Reading a nanobody interface, mutation by mutation

The target is a DUF4325 domain-containing protein from Clostridium: MKEVKVRDLIGSELKNEDAIILKGLIAENLQNKIVLDFEDTKTIPGTFFASLLTDLISTKTREYIASNVVVKNLSNESDFKRVLLGTSMC

The starting nanobody, numbered sequentially along its chain, is: QVQLQESGGGTVQPGGSLKLSCSAAPEIASRIQAMGWFRQAPGQEREFVAGIYKIKGRTYYADSVKGRFTISRDNAMNAVYLQMNSVKAEDTAVYYCAADGVAATIYRDDQYDYWGQGTQVTVSS

The two are predicted to dock like this:
């Protein structure tokens, strides 16, 4: 299991282009369970999670990504989960 | 095969300077996202010294070395360096280079997959 402290890697303010960087990291290391720790980051826009997750989901199942990518200390975790698990809006 | 190779260790007087280098083997160099230096004195636990992330070049230091040591990275060579200034007797240790492909928590030694053999630094008058 690898624990990535996002502030230490990228900084406190996360832009959409930073999501592409994290996507590449996750894609290369999905065989490890990855914890993304958002401690001390600013509020993250919902478009960040779409940029992070959309391609990963298209190449793997949502269940696989959900089993191997966990977030913590994220103030808008509901936005992350909505993108990851899909909206059952029906 | 050796994946990380340290160099530059030796004997230095208190208050002096020394520069350590660590080279990553070509087969891992492109995959490295974080590199760090750890040190271990005899009978002591290994401790974090300094680390650098590849992506934004962010650097981190143990409190005991802040203001004295500088970590840097050569973009052209996939190498990391530790500039040790104003060295003290307590800096005497084996210094290890470590690298990780996931950019995990930089100060935790359990997060690094690749380790060098170590280079001895001795501070003596």
């Amino acid at each position: 299991m690898k624990e990535v402290k996002v502030r230490d890697l990228i900084g406190s303010e996360l832009k959409n282009e930073d999501a592409i960087i994290l996507k590449g990291l996750i894609a290369e290391n999905l065989q490890n369970k990855i914890v993304l720790d958002f401690e001390d980051t600013k509020t993250i826009p919902g478009t960040f999670f779409a940029s992070l997750l959309t391609d990963l989901i298209s190449t793997k199942t949502r269940e696989y990504i959900a089993s191997n990518v966990v977030v913590k200390n994220l103030s808008n975790e509901s936005d992350f989960k909505r993108v990851l698990l899909g909206t059952s809006m029906c | 095969q050796v994946q990380l190779q340290e160099s530059g260790g030796g004997t230095v007087q208190p208050g002096g300077s020394l520069k350590l280098s660590c080279s990553a083997a070509p087969e891992i160099a492109s995959r490295i996202q974080a590199m760090g230096w750890f040190r271990q004195a005899p009978g002591q636990e290994r401790e974090f010294v300094a680390g650098i992330y590849k992506i934004k070049g962010r650097t981190y230091y143990a409190d005991s070395v802040k203001g004295r040591f500088t970590i840097s990275r050569d973009n052209a060579m996939n190498a990391v360096y530790l500039q040790m200034n104003s060295v003290k007797a307590e800096d005497t240790a084996v210094y290890y280079c470590a690298a990780d492909g996931v950019a995990a928590t930089i100060y935790r030694d359990d997060q690094y997959d690749y380790w060098g053999q170590g280079t001895q630094v001795t501070v003596s008058s």

All structures and outcomes here are computed predictions, unconfirmed by experiment.

Is binding impaired by the nanobody mutation Tyr60Phe? Prediction: not at all; it is enhanced. In CDR2, Tyr60 rests against target Asp8 and hydrogen-bonds to its backbone. Phenylalanine keeps only the packing, so the hydroxyl seems dispensable. Elsewhere, binder Ala104 gains contact with target Lys2. This variant becomes the baseline, which further mutations build on and are compared with.

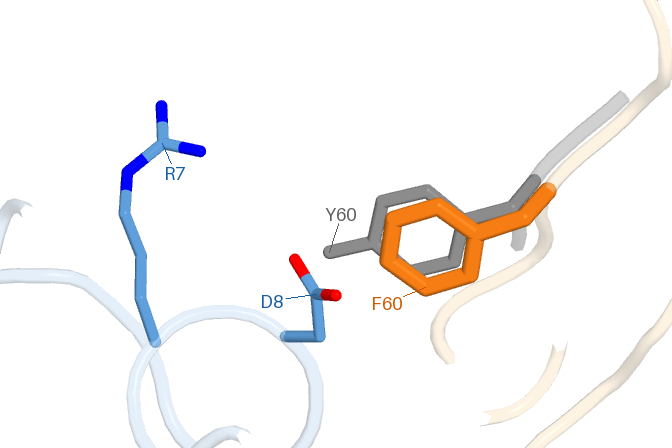
Tyr60Phe beside target Arg7 and Asp8, with the old side chain gray, the new one orange and the target blue. Only one of the repeated predictions is pictured each time, with dashes for its possible hydrogen bonds; the text goes by what most predictions agree on, which may be fewer bonds.

Does Thr105Val reduce affinity for the target? Prediction: yes, it does. This CDR3 position keeps its backbone pairing with target Glu3, but the threonine hydroxyl's hydrogen bond to that backbone gives way to nonpolar contact, apparently a poor trade in this setting. The baseline stands.

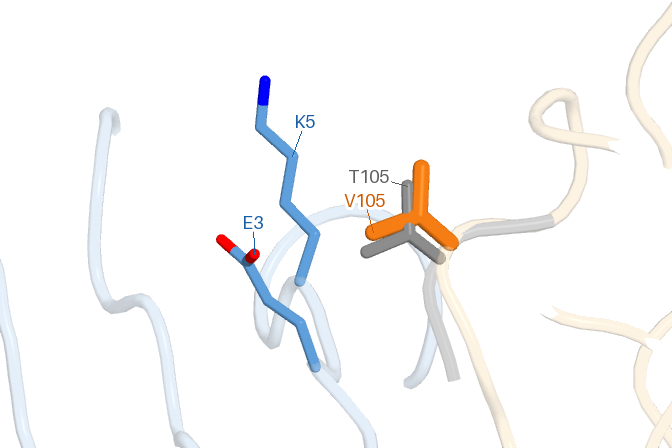
Thr105Val beside target Glu3 and Lys5.

Does the Ala104Leu variant bind more tightly than the baseline? Prediction: no, much more weakly. Ala104 in CDR3 lies against target Lys2. With leucine, no reliable bound arrangement emerges, perhaps because the larger side chain lacks room. Alanine stays.

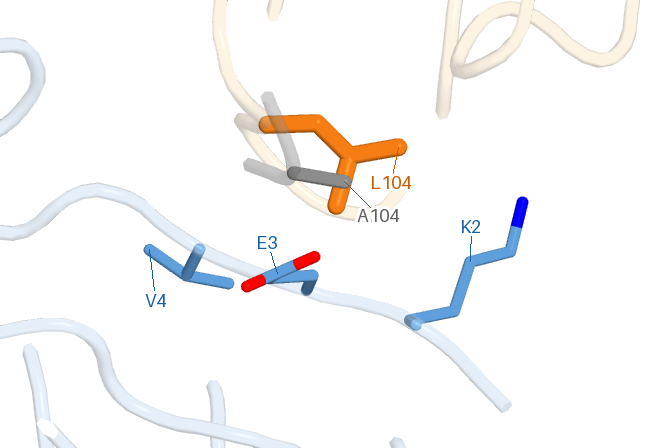
Ala104Leu beside target Lys2, Glu3 and Val4.

After Ala34Ser, does binding go down? Prediction: no, it goes up. Neither residue at this CDR1 position touches the target consistently, so the contacts do not explain the gain. Ser34 joins the baseline.

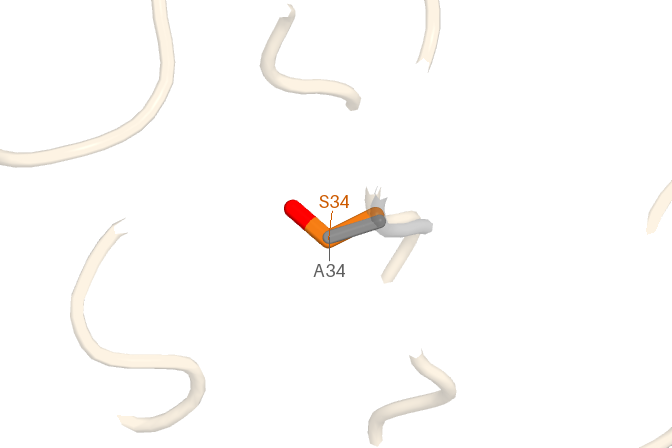
Ala34Ser, with no target residue close enough to draw.

Is Val102Ala/Thr105Val affinity-enhancing, affinity-reducing or neutral? Prediction: affinity-enhancing. In CDR3, the smaller Ala102 still meets target Lys2 and Asn29 but no longer reaches target Ile34, while binder Ala103 gains contact with target Leu25. Val105 again trades a hydrogen bond for packing against target Glu3, keeping the backbone pairing.

Valine alone was unfavorable on an earlier baseline, so its effect may depend on how the loop settles. Neither mutation can take sole credit, and both are carried forward.

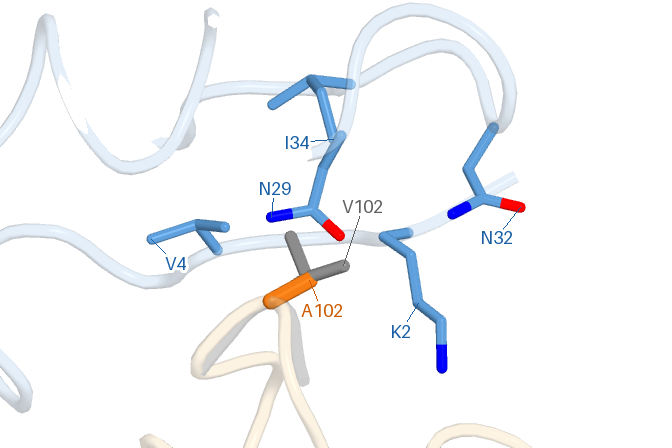
Val102Ala among target Lys2, Val4, Asn29, Asn32 and Ile34.

Does Tyr53Asn affect binding? Prediction: it seems to, as binding weakens sharply. The CDR2 tyrosine lies against target Asp8 and Leu9. Small, polar asparagine probably cannot cover that surface, though the mutant complex is too uncertain to inspect. Tyrosine stays.

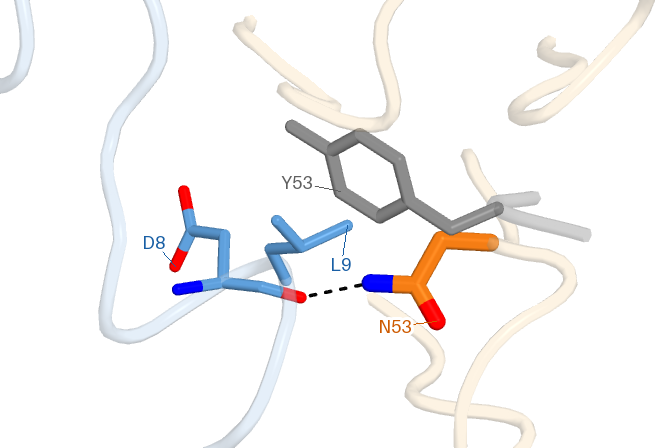
Tyr53Asn beside target Asp8 and Leu9.

Is binding impaired by Ile55Trp/Gly101Leu? Prediction: yes, it is impaired. Ile55 in CDR2 fits a hydrophobic patch of target Leu9, Ile21 and Leu25, of which tryptophan reaches only Ile21. In CDR3, Gly101's backbone hydrogen bond to target Asn29 disappears, and leucine merely grazes that residue and Leu25.

Binder Ala102 also loses target Asn29, while binder Lys56 gains a hydrogen bond to the backbone of target Ile10 and binder Arg58 meets target Leu9. Either mutation could cause the setback, and neither is kept.

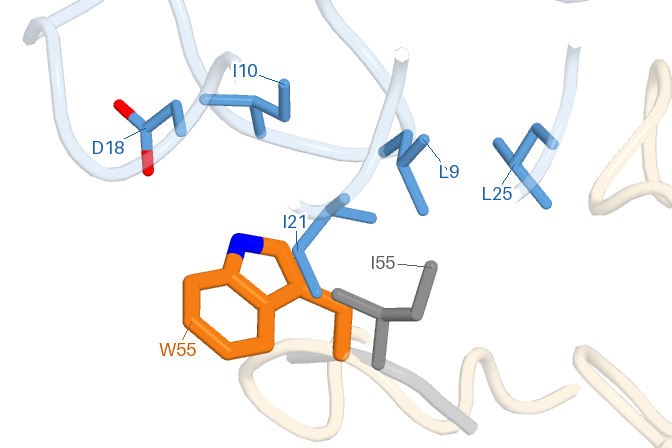
Ile55Trp among target Leu9, Ile10, Asp18, Ile21 and Leu25.

Does Arg58Tyr reduce affinity? Prediction: no, it leaves it about the same. This CDR2 position gives up a hydrogen bond to the backbone of target Asp8 and instead lies against target Leu9 and Ile10. The new hydrophobic contact plausibly offsets the loss. The baseline keeps arginine.

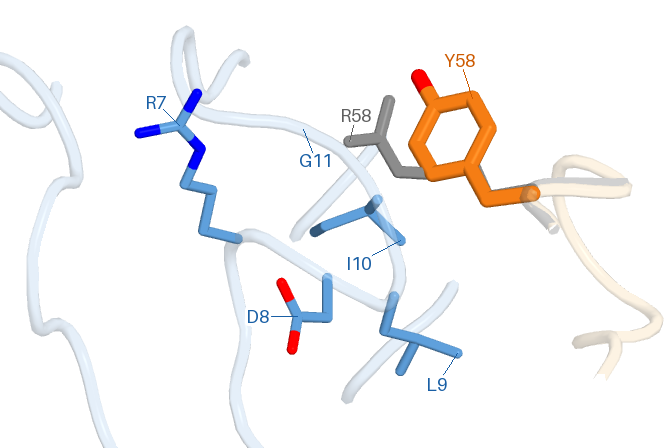
Arg58Tyr beside target Arg7 through Gly11.

Does the Arg58Glu variant bind more tightly than the baseline? Prediction: no, binding is weaker. Glutamate loses the same hydrogen bond without tyrosine's compensating packing, and only brushes target Asp8, whose like charge may repel it. Binder Lys56 gains a hydrogen bond to the backbone of target Ile10, apparently too little to compensate. Arginine stays.

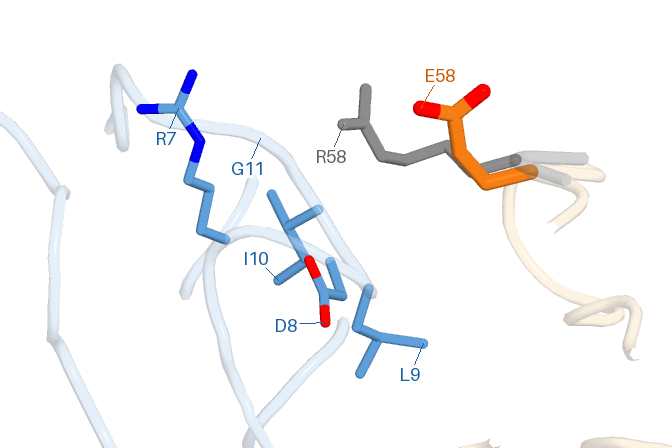
Arg58Glu beside target Arg7 through Gly11.

After Gln111Asp, does binding go down? Prediction: yes, steeply. Gln111 in CDR3 hydrogen-bonds through its backbone to target Lys2 and through its side chain to the backbone of target Glu3. Aspartate is shorter and lacks the amide donor, which may be why no dependable complex emerges. It is dropped.

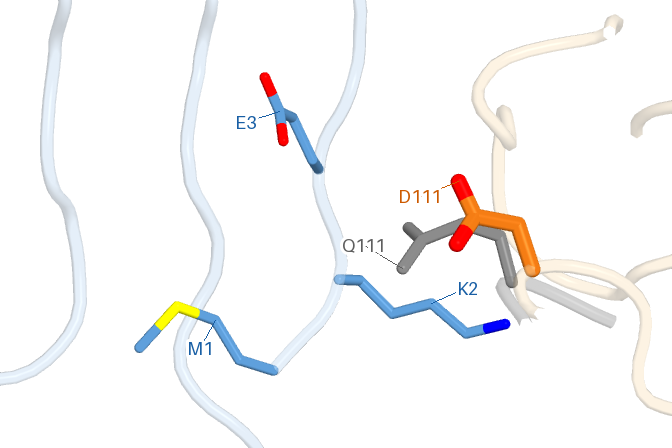
Gln111Asp beside target Met1, Lys2 and Glu3.

Is Phe60Thr/Asp100Met affinity-enhancing, affinity-reducing or neutral? Prediction: strongly affinity-reducing. The pair removes both the CDR2 ring resting on target Asp8 and a CDR3 charge that forms a salt bridge with target Lys2. The nanobody's placement becomes uncertain, and this round cannot separate the two losses. Neither mutation is kept.

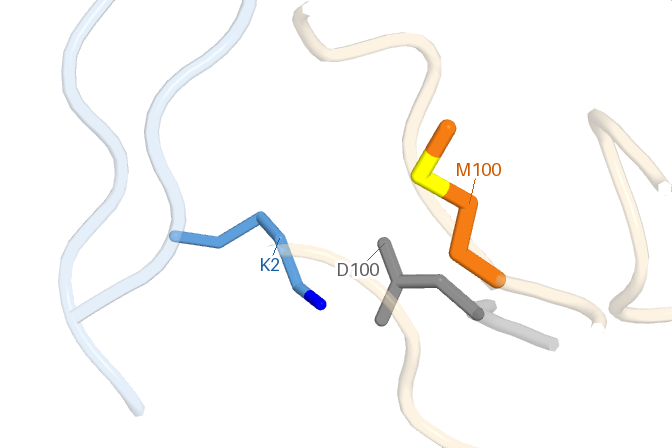
Asp100Met beside target Lys2.

Does Tyr112Trp affect binding? Prediction: it appears to weaken it greatly. Both rings at this CDR3 position only skim target Lys2, so direct contacts leave the drop unexplained. Tyrosine stays.

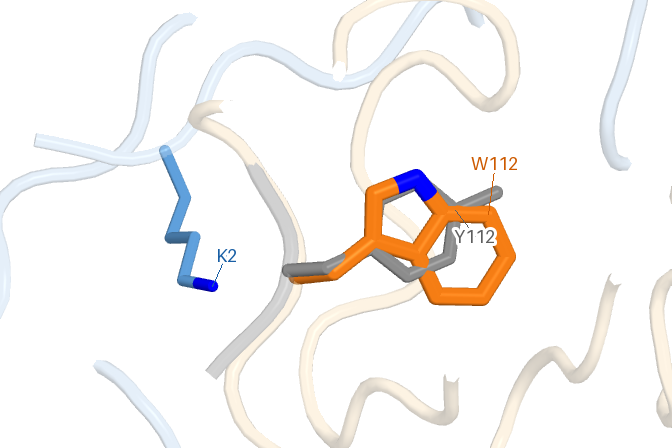
Tyr112Trp beside target Lys2.

Is binding impaired by Ile55Trp/Lys56Val? Prediction: yes, severely. In the baseline's CDR2, Ile55 covers the hydrophobic patch, while Lys56 lies along target Ile10 and forms a salt bridge with target Asp18. The mutant has no trustworthy bound structure, possibly owing to the added bulk, the lost charge or both. The baseline stands.

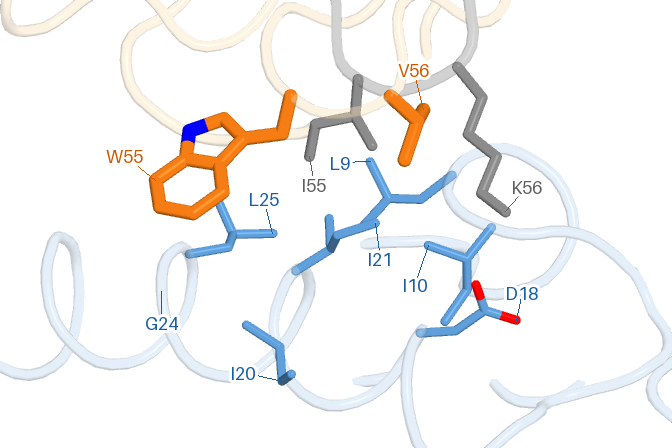
Ile55Trp/Lys56Val among target Leu9, Ile10, Asp18, Ile21 and Leu25.

Does Tyr53Arg reduce affinity? Prediction: yes, greatly. Arginine could in principle pair with target Asp8, yet no convincing complex forms. Together with the asparagine round, this suggests that target Asp8 and Leu9 are better served by the CDR2 tyrosine's broad ring, which stays.

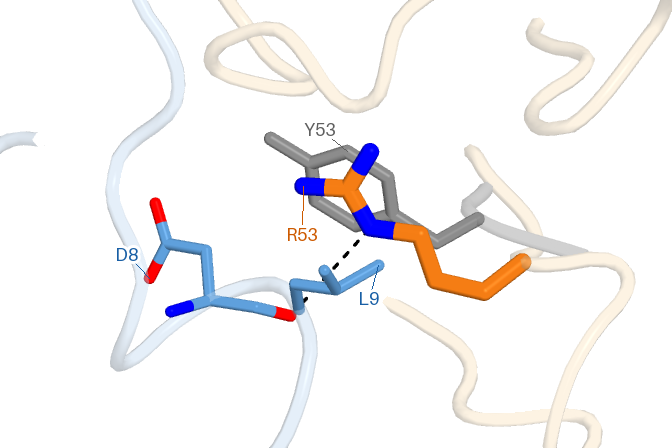
Tyr53Arg beside target Asp8 and Leu9.

Does the Asp100Met/Ala103Val variant bind more tightly than the baseline? Prediction: no, far more weakly. In CDR3, methionine cannot keep the salt bridge to target Lys2, and valine may crowd the spot where Ala103 meets target Leu9 and Leu25. The bound geometry is unresolved, and the pair is dropped. Both rounds containing Asp100Met fare poorly, but neither isolates it.

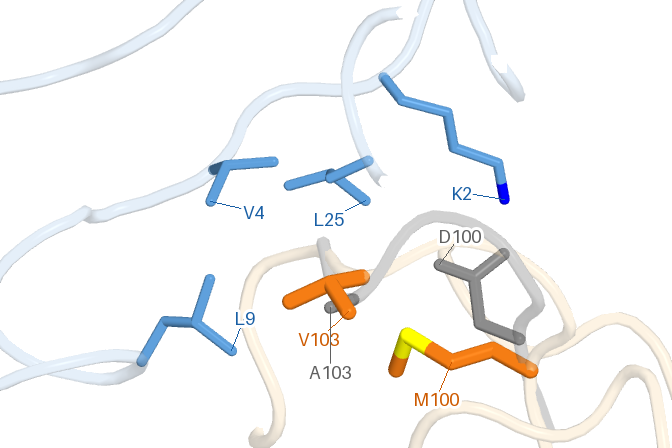
Asp100Met/Ala103Val among target Lys2, Val4, Leu9 and Leu25.

After Ala104Val/Gln111Ala, does binding go down? Prediction: yes, a long way. Valine adds bulk where Ala104 meets target Lys2, and alanine removes the Gln111 amide that bonds to the backbone of target Glu3. The complex cannot be modelled reliably. Each CDR3 position is sensitive when mutated alone, so either could be responsible. Neither mutation is kept.

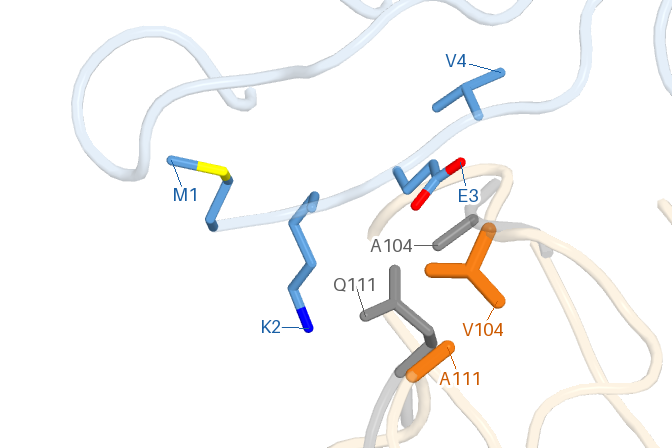
Ala104Val/Gln111Ala beside target Met1 through Val4.

Is Arg108Trp affinity-enhancing, affinity-reducing or neutral? Prediction: roughly neutral. This CDR3 position exchanges a salt bridge with target Glu3 for packing against the same residue, suggesting that the charge pair is replaceable. The baseline keeps arginine.

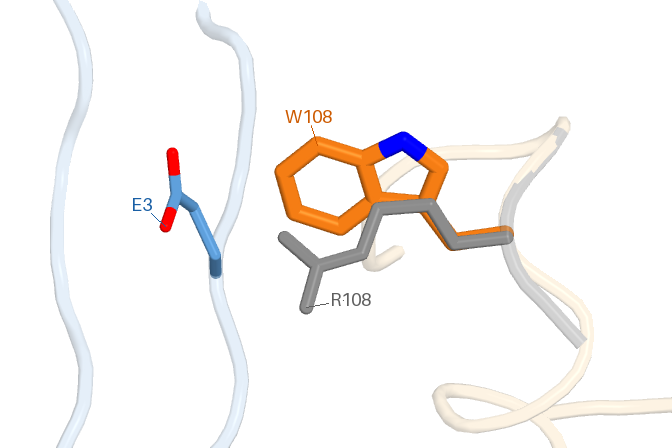
Arg108Trp beside target Glu3.

Does Lys56Trp affect binding? Prediction: it seems to, as binding weakens. Tryptophan keeps this CDR2 position's contact with target Ile10 and adds target Ile21, but forfeits the salt bridge to target Asp18. Here the charge pair appears worth more than extra packing, and lysine stays.

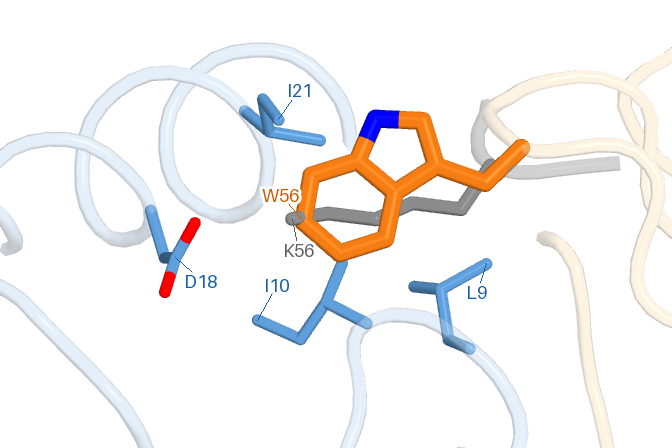
Lys56Trp among target Leu9, Ile10, Asp18 and Ile21.

The best design overall carries Ala34Ser/Tyr60Phe/Val102Ala/Thr105Val. It is predicted to bind far better than the starting nanobody, with moderate confidence in its modelled interface.

Its sequence is: QVQLQESGGGTVQPGGSLKLSCSAAPEIASRIQSMGWFRQAPGQEREFVAGIYKIKGRTFYADSVKGRFTISRDNAMNAVYLQMNSVKAEDTAVYYCAADGAAAVIYRDDQYDYWGQGTQVTVSS

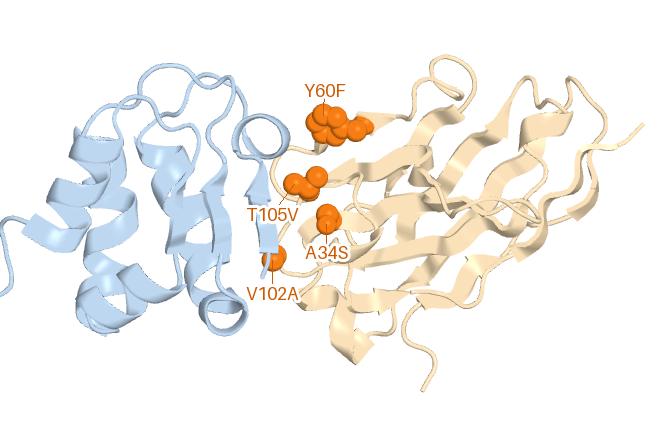
The final complex, with the target pale blue, the binder pale orange and the side chains that differ from the start as orange spheres.

What does this target want from a binder? Against its helices, the predictions favor a CDR2 with an aromatic Tyr53 over target Asp8 and Leu9, an aliphatic Ile55 on target Leu9, Ile21 and Leu25, and a positive Lys56 facing target Asp18. They prefer phenylalanine to tyrosine at binder position 60 and accept arginine or tyrosine at 58.

Along the target's first strand, they favor a CDR3 that pairs backbones with target Glu3 at binder position 105, hydrogen-bonds through Gln111, and offers acidic Asp100 and Asp113 to target Lys2, although neither acid is tested alone. Small residues suit binder positions 101 to 104, Val105 is favored in combination with Ala102, and position 108 accepts arginine or tryptophan. Binder Ser34 and Tyr112 are preferred despite little or no target contact.

The predictions argue against adding bulk at binder position 104, removing the ring at 53, placing an acid at 58 or 111, and putting tryptophan at 56 or 112. Tryptophan at 55 also looks unpromising, though it is seen only alongside other mutations.